Q: The target is a thiamine phosphate synthase/TenI domain-containing protein from Verrucomicrobiota, possibly just one domain of it, and the binder is a nanobody.

Target sequence: MSSTLRIAVISSPNFQKGEPKMVTELLENGLDKFHLRKPDHSVARTAEFLDAIPRRMLKKIIIHRTPELLKDYPVGGYHHTARESLKPFRRSRSRSLHKLKELANVEPELSYVFFGPVYHSISKVGHKPKVPLADIRKSLAKLSKNPNRPMVYALGGIRRNKIGYLMDTGFDGVALLGSIWGKPNPVHAFKEFARTFDSHASRLKGGF

Starting nanobody: EVQLVESGGGLVQAGGSLRLSCVASGILISNNQIAWYRQPPGNERDWVATIYDDTTNYADSVKGRFTVSRDNAKNTLYLQMNSLEPEDTATYYCWDKWDNIWGQGTLVTVSS

Co-folded model of the target and the binder:
Amino acid sequence: MSSTLRIAVISSPNFQKGEPKMVTELLENGLDKFHLRKPDHSVARTAEFLDAIPRRMLKKIIIHRTPELLKDYPVGGYHHTARESLKPFRRSRSRSLHKLKELANVEPELSYVFFGPVYHSISKVGHKPKVPLADIRKSLAKLSKNPNRPMVYALGGIRRNKIGYLMDTGFDGVALLGSIWGKPNPVHAFKEFARTFDSHASRLKGGF
Amino acid sequence: EVQLVESGGGLVQAGGSLRLSCVASGILISNNQIAWYRQPPGNERDWVATIYDDTTNYADSVKGRFTVSRDNAKNTLYLQMNSLEPEDTATYYCWDKWDNIWGQGTLVTVSS
Repeated sequence: MSSTLRIAVISSPNFQKGEPKMVTELLENGLDKFHLRKPDHSVARTAEFLDAIPRRMLKKIIIHRTPELLKDYPVGGYHHTARESLKPFRRSRSRSLHKLKELANVEPELSYVFFGPVYHSISKVGHKPKVPLADIRKSLAKLSKNPNRPMVYALGGIRRNKIGYLMDTGFDGVALLGSIWGKPNPVHAFKEFARTFDSHASRLKGGF
Repeated sequence: EVQLVESGGGLVQAGGSLRLSCVASGILISNNQIAWYRQPPGNERDWVATIYDDTTNYADSVKGRFTVSRDNAKNTLYLQMNSLEPEDTATYYCWDKWDNIWGQGTLVTVSS
């Protein structure tokens, strides 16, 4: 798998000036799945964002929370909450999972899932307490015995220095928010993550 | 735009062989997890085989008879089907799980 396919980027929760241009640059630099999640904003504001994305790039946008836009925009997929019923959609379908039971029972029709928070234990507002990585490793090892299982992306507090350990745990990739948007240059931050995956992949192929 | 196009289906006698092709555009076969599925007449789609990196996996019903391979230069996935049985009669699809894109399918009919 290409290193850029191992990275999903989730939008900041609020719209920012120049955001569509920055997202377009991320997509031009190899990002294949951009997750548009604006939980406290109108459908009309979300549609305005999509209007500002080049039409050829909309297939790389994954919609959260605004399923009514799926008919009007040729977006690349829809992202479900843990409890949301799986929608009949003919592009990528993904889901956020937070519990080992949810991971064990994941729908095989999903293209991929986010699992987390993996490292984020300081925020008591957003995510459940961390599941121990040893228990995640056991669950991912069991899940990997099904060749039709969806890919599993680690979410929550992901930094570049964790990539090797996360891959060794059995994750297929990472979903990034703060590690991209909290940097002065999101495109550079994205490329650094991709390079980190390249370095890990070279090590696994038996060295140079 | 991602497209998958299957070919190589047809009518074959039991015990015969066929090689199916899945030509991809808009993705690289070498980068993606691609699977073969089949839909027997009047039934649901069944998983047949998957390739991910250099690892291949097969449904128990086809192990030892079917082989998945790829040609990265042609961006093509192959399914070599040997020792065909009437129960192998189905429309065969390739599937890009990452993008949730299916090909149009190619019909394989195995006569007794």

Where do they meet?

A: The site spans the target's N-terminus, its loops around Arg91, Ser111 and Asn148, and strand residues including Lys33 and Ser92. Numbering runs sequentially along each chain, not by an antibody scheme. All structures and binding outcomes here are computed and would need confirming by experiment.

Q: What happens with Trp95→Tyr and Lys97→Leu together, in the binder's CDR3?

A: Trp95 grazes target Pro108 and Glu109, while Lys97 hydrogen-bonds to the backbones of target Pro108 and Asn148 and, through its own backbone, to Ser111. By the model, this variant is far less likely to bind. It has no reliable pose, and the two swaps' effects cannot be separated.

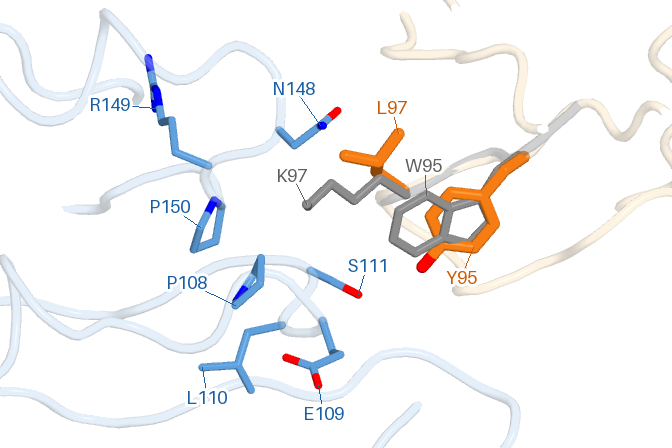
Trp95→Tyr and Lys97→Leu are overlaid on the earlier pose near target Pro108 and Asn148, with old side chains gray, new ones orange and target residues blue. The close-ups each come from a single predicted structure, whose polar contacts are dashed; the text follows the consensus of the predictions, so the two can differ.

Q: And Thr50→Val, in CDR2?

A: Thr50 lightly touches target Pro147 and Asn148. The predicted chance of binding is about the same, so threonine stays. Valine rests against Pro147, but binder Trp47 loses its hydrogen bond to Asn148, and the changes may cancel.

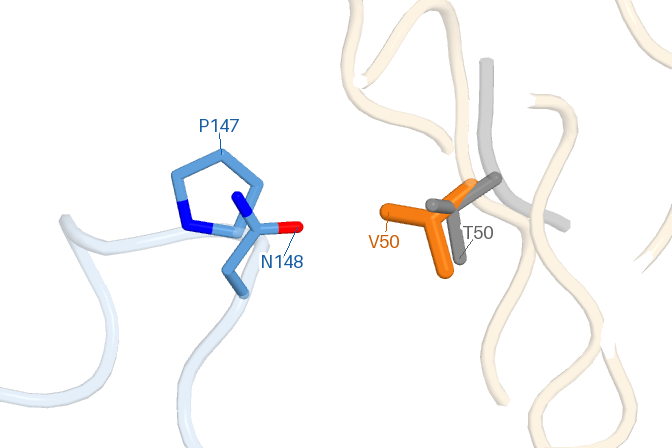
Thr50→Val is shown beside target Pro147 and Asn148.

Q: What about Asn57→Gln, in the same loop?

A: Asn57 lies against target Pro147. The model finds binding about as likely as before, and the swap is not kept. Glutamine only brushes target Ser144 and Pro147. Binder Lys97 gains a hydrogen bond to target Leu110's backbone while binder Trp47 loses its bond to Asn148, perhaps an even trade.

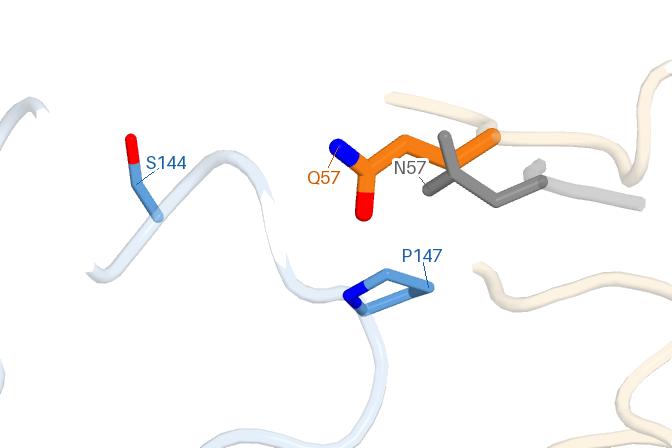
Asn57→Gln appears with target Ser144 and Pro147.

Q: How does Asn100→Ser fare in CDR3?

A: Asn100 hydrogen-bonds to the backbones of target Phe89 and Arg91 and leans on Arg91. Binding becomes far less likely in the model. No dependable pose emerges; serine may be too short to bridge those backbone groups.

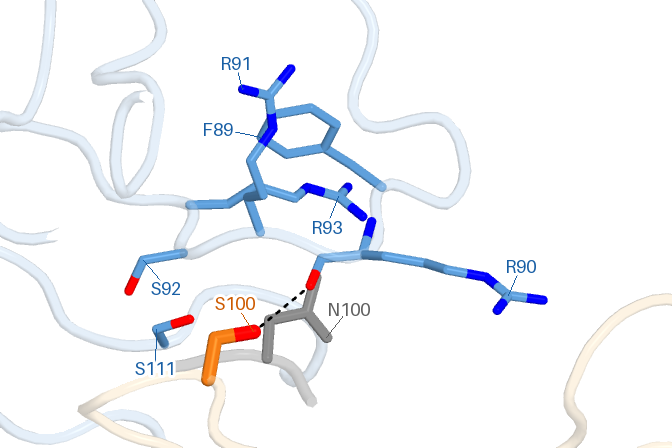
Asn100→Ser is shown near target Phe89, Arg90 and Arg91.

Q: What does Lys97→Thr do?

A: It replaces the lysine that reaches the backbones of target Pro108 and Asn148. The model rates the variant far less likely to bind and cannot place it with confidence. A short, uncharged side chain probably cannot reach and satisfy those carbonyl oxygens.

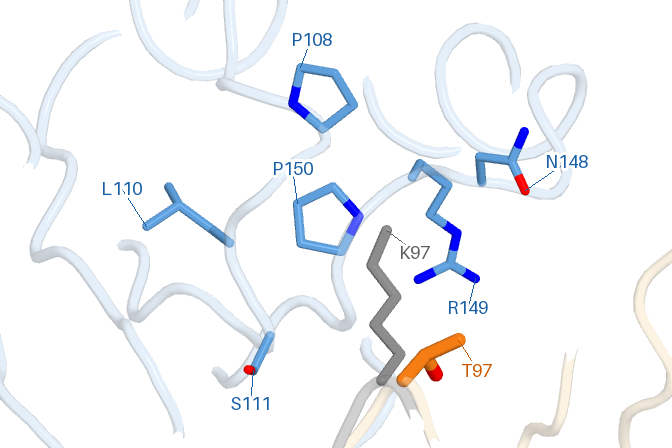
Lys97→Thr is overlaid on the earlier pose near target Pro108, Ser111 and Asn148.

Q: And Lys97→Arg?

A: The same bonds to target Pro108 and Asn148 are at stake. This variant is more likely to bind, by the model, and becomes the best design so far. Arginine keeps them, adds hydrogen bonds to target Leu110's backbone and Asn148's side chain, and lies against Ser111 and Pro150, although binder Trp47 loses its bond to Asn148. Its broad guanidinium group probably serves more oxygens at once than lysine's amine can.

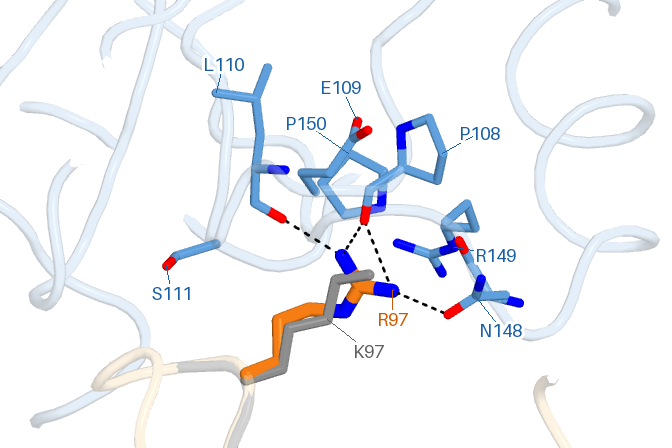
Lys97→Arg sits among target Pro108, Leu110, Ser111, Asn148 and Pro150.

Q: With Arg97 carried forward, what about Asn100→Asp?

A: Asn100 still bonds to the backbones of target Phe89 and Arg91, and contacts Arg90. The prediction is that binding is far less likely, with no trustworthy pose. Aspartate matches asparagine's size but lacks its hydrogen-bond donor, so this position seems to need both reach and a donor.

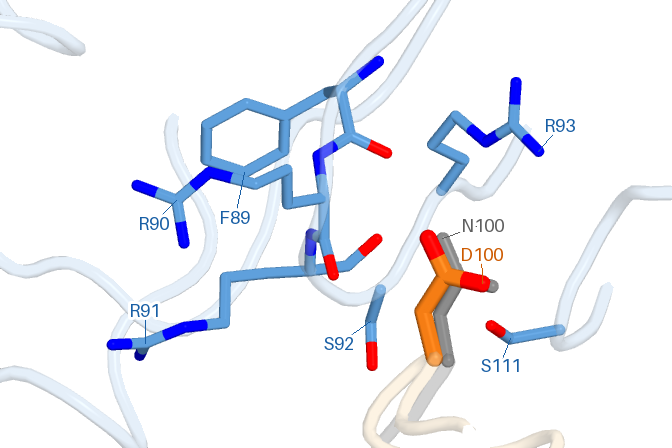
Asn100→Asp is overlaid on the earlier pose beside target Phe89, Arg90 and Arg91.

Q: What comes of pairing Tyr52→Asp with Asp99→His?

A: Tyr52, in CDR2, touches target Met1 and hydrogen-bonds to Asp172. Asp99, in CDR3, forms a salt bridge with target Lys33, close to the like-charged Asp32. Together the swaps make binding less likely, by the model. Asp52 has no stable contact, His99 only skims the target, and binder Asn31 loses its bond to target Ser2. The missing salt bridge may matter, but neither swap is isolated.

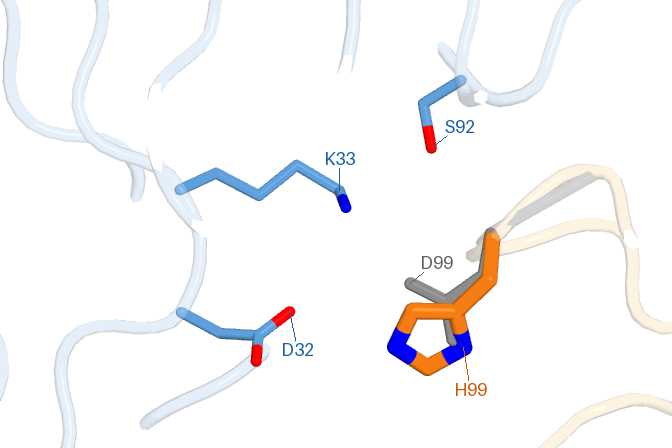
Asp99→His is shown with target Asp32, Lys33 and Ser92.

Q: And Ile101→Trp, in CDR3?

A: Ile101 just brushes target Arg90 in the best design so far. The model judges the variant less likely to bind. Tryptophan settles against target Arg91, and binder Asp99 gains a backbone hydrogen bond with target Ser92, so the contacts do not explain the decline.

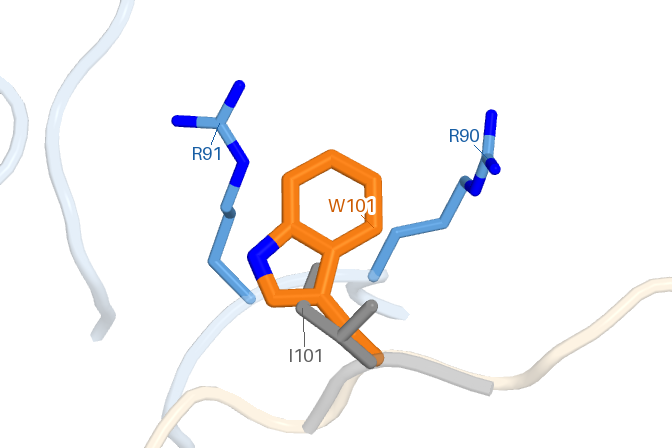
Ile101→Trp appears beside target Arg90 and Arg91.

Q: What about Ile101→Pro?

A: Again the old residue has only that light contact with target Arg90. With proline, predicted binding is far less likely, and the pose is uncertain. Proline restricts the backbone and removes its amide hydrogen, which may distort CDR3.

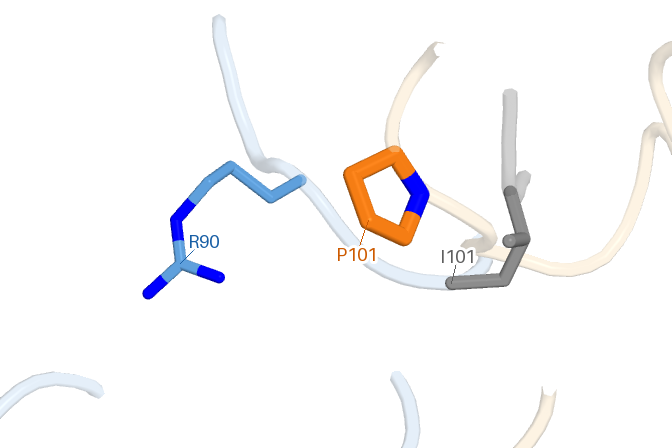
Ile101→Pro is overlaid on the earlier pose next to target Arg90.

Q: How does Trp98→Asp turn out?

A: This CDR3 tryptophan nestles against target Leu5, Lys33, Tyr112, Met151 and Tyr153, and hydrogen-bonds to Asp32 and, through its backbone, Ser92. The variant is less likely to bind, the model says. Only the Ser92 bond survives, and binder Asp99 loses its salt bridge. A negative charge probably suits this largely nonpolar patch poorly, especially beside target Asp32.

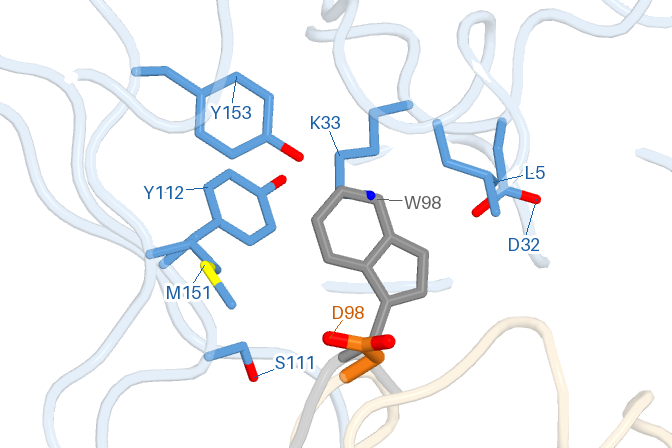
Trp98→Asp is shown among target Leu5, Asp32, Tyr112, Met151 and Tyr153.

Q: What about Tyr52→Leu?

A: Tyr52 contacts target Met1 and bonds to Asp172. Leucine makes binding more likely in the model, and joins Arg97 in the best design so far. It holds no steady contact with the target here, so the contacts leave the gain unexplained.

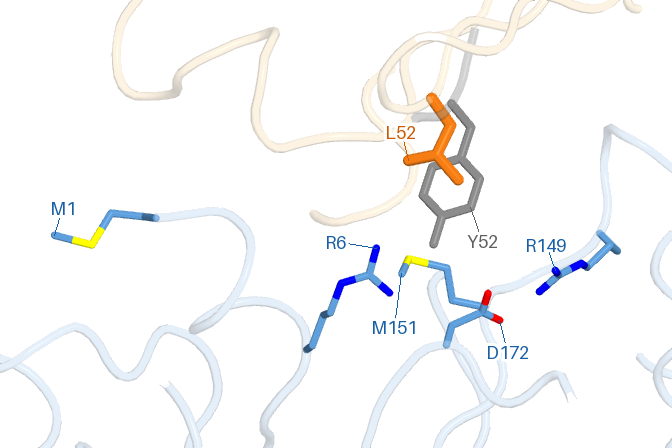
Tyr52→Leu appears with target Met1, Met151 and Asp172.

Q: And Asp99→Gln?

A: Asp99 pairs with target Lys33, sits near Asp32 and now shares a backbone hydrogen bond with Ser92. By the model, the variant is less likely to bind. Glutamine makes only glancing contacts, though binder Asp53 now touches target Met1. Losing the salt bridge seems to outweigh any relief from charge repulsion.

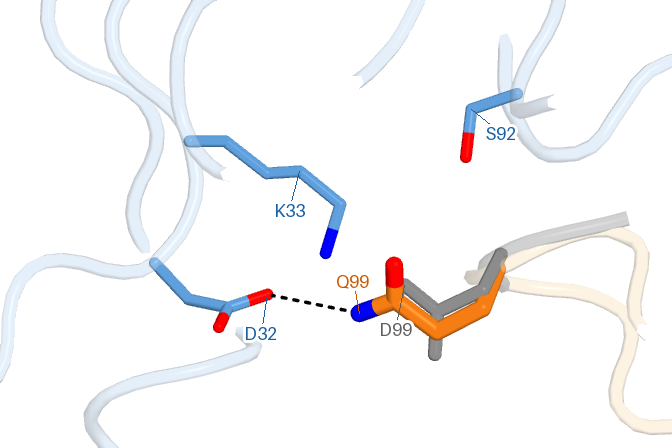
Asp99→Gln is shown near target Asp32, Lys33 and Ser92.

Q: What happens with Asn57→Ala and Trp98→Ile together?

A: Asn57 rests on target Pro147. Trp98 contacts target Leu5, Lys33, Tyr112 and Tyr153 and bonds to Asp32 and Ser92. The model finds this variant more likely to bind, so both swaps enter the best design so far.

Ala57 still touches Pro147, while Ile98 keeps the Ser92 backbone bond and fits against target Tyr112 and Met151. In the binder's CDR1, Asn31 gains a hydrogen bond to target Arg6, Gln33 gains one to target Arg149, and Asn32 meets target Leu5. Binder Trp47 leaves Pro147, and binder Asn100 loses its bond to target Phe89. Smaller side chains may let CDR1 settle closer, but neither swap can be credited alone.

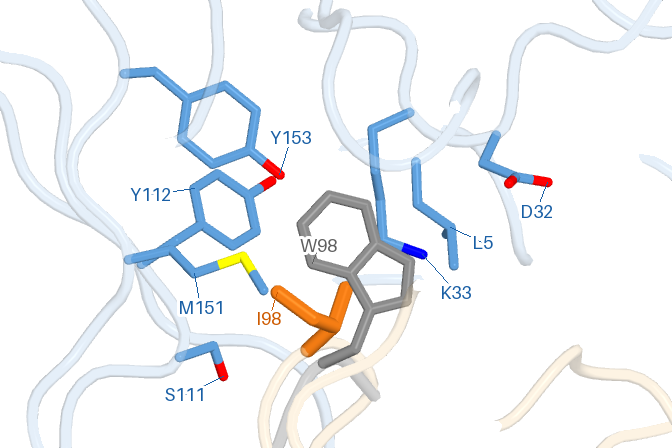
Trp98→Ile sits among target Leu5, Tyr112, Met151 and Tyr153.

Q: What does Asp99→Gln do in this setting?

A: Asp99 still forms its salt bridge with target Lys33. This time binding is far less likely, by the model. The pose shifts, Gln99 lies against target Leu5, and binder Asn31, Asn32 and Leu52 lose contacts with target Arg6, Leu5 and Met151, respectively. New contacts elsewhere apparently do not compensate, suggesting that the salt bridge helps position the nanobody.

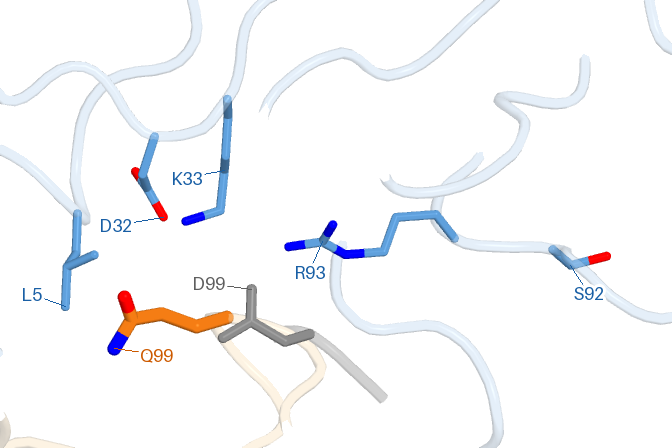
Asp99→Gln appears with target Leu5, Asp32 and Lys33.

Q: And Arg97→Lys?

A: Arg97 bonds to target Pro108, Leu110, Ser111 and Asn148 and lies along Ser111, Arg149 and Pro150. Returning to lysine leaves the design far less likely to bind in the model. Lysine keeps the bonds to Pro108, Leu110 and Ser111 but loses Asn148 and the packing, and the same contacts of binder Asn31, Asn32 and Leu52 disappear. Arginine probably bridges the two target loops more securely.

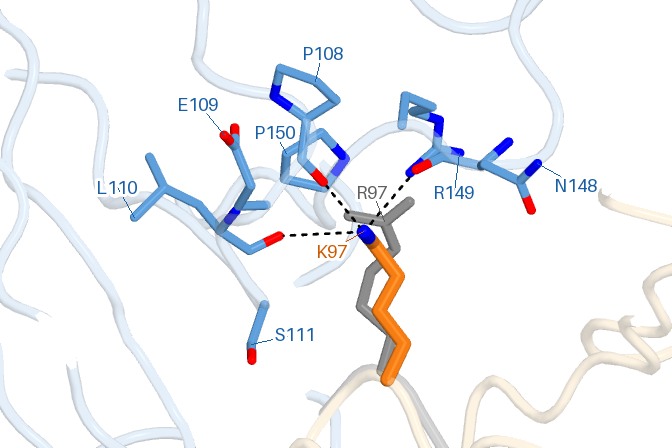
Arg97→Lys is shown among target Pro108, Leu110, Ser111 and Asn148.

Q: What about Arg97→Lys combined with Asp99→Gln?

A: Arg97 spans those two target loops, and Asp99 pairs with target Lys33. The model makes this variant far less likely to bind. In a shifted pose, Lys97 bonds to the backbones of target Pro108, Leu110 and Asn148, while Gln99 hardly reaches Leu5. The binder's framework gains contacts with target Pro108 and Arg90, but CDR1 loses those with Arg6 and Leu5. Neither swap appears to offset the other.

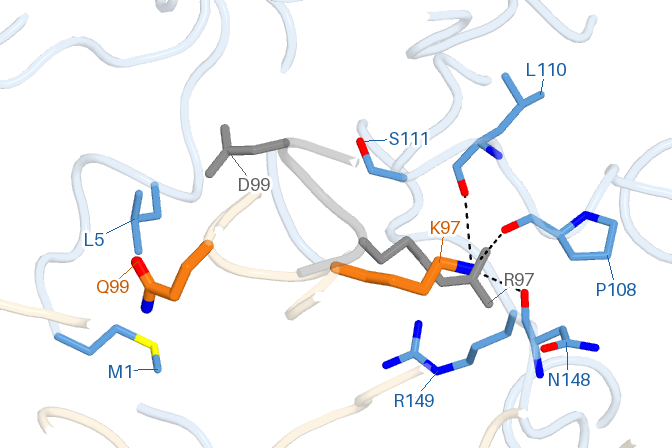
Arg97→Lys and Asp99→Gln appear with target Leu5, Pro108, Leu110 and Asn148.

Q: Which design is best overall?

A: The one carrying Tyr52→Leu, Asn57→Ala, Lys97→Arg and Trp98→Ile. By the model, it is far more likely to bind than the start, and its interface is predicted with confidence.

Final sequence: EVQLVESGGGLVQAGGSLRLSCVASGILISNNQIAWYRQPPGNERDWVATILDDTTAYADSVKGRFTVSRDNAKNTLYLQMNSLEPEDTATYYCWDRIDNIWGQGTLVTVSS

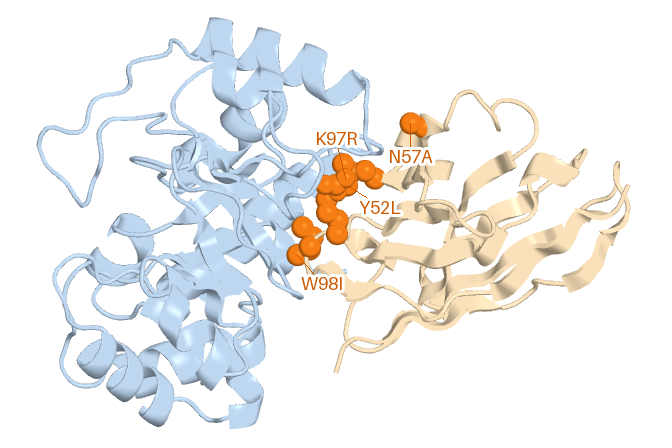
The whole complex shows the target in pale blue and the binder in pale orange, with side chains changed from the start as orange spheres.

Q: What does this target want from a binder?

A: The predictions favor an interface carried by CDR3: arginine at 97 to bridge the target's Pro108 and Asn148 loops, a nonpolar residue at 98 against target Tyr112 and Met151, aspartate at 99 for target Lys33, and asparagine at 100 to donate a hydrogen bond to target Arg91's backbone. In CDR2 they favor leucine at 52, which ends up against target Met151, and accept alanine at 57 against target Pro147, though it appears only alongside Ile98. They argue against shortening 97, putting a negative charge at 98 or 100, neutralizing 99, using serine at 100, or placing tryptophan or proline at 101.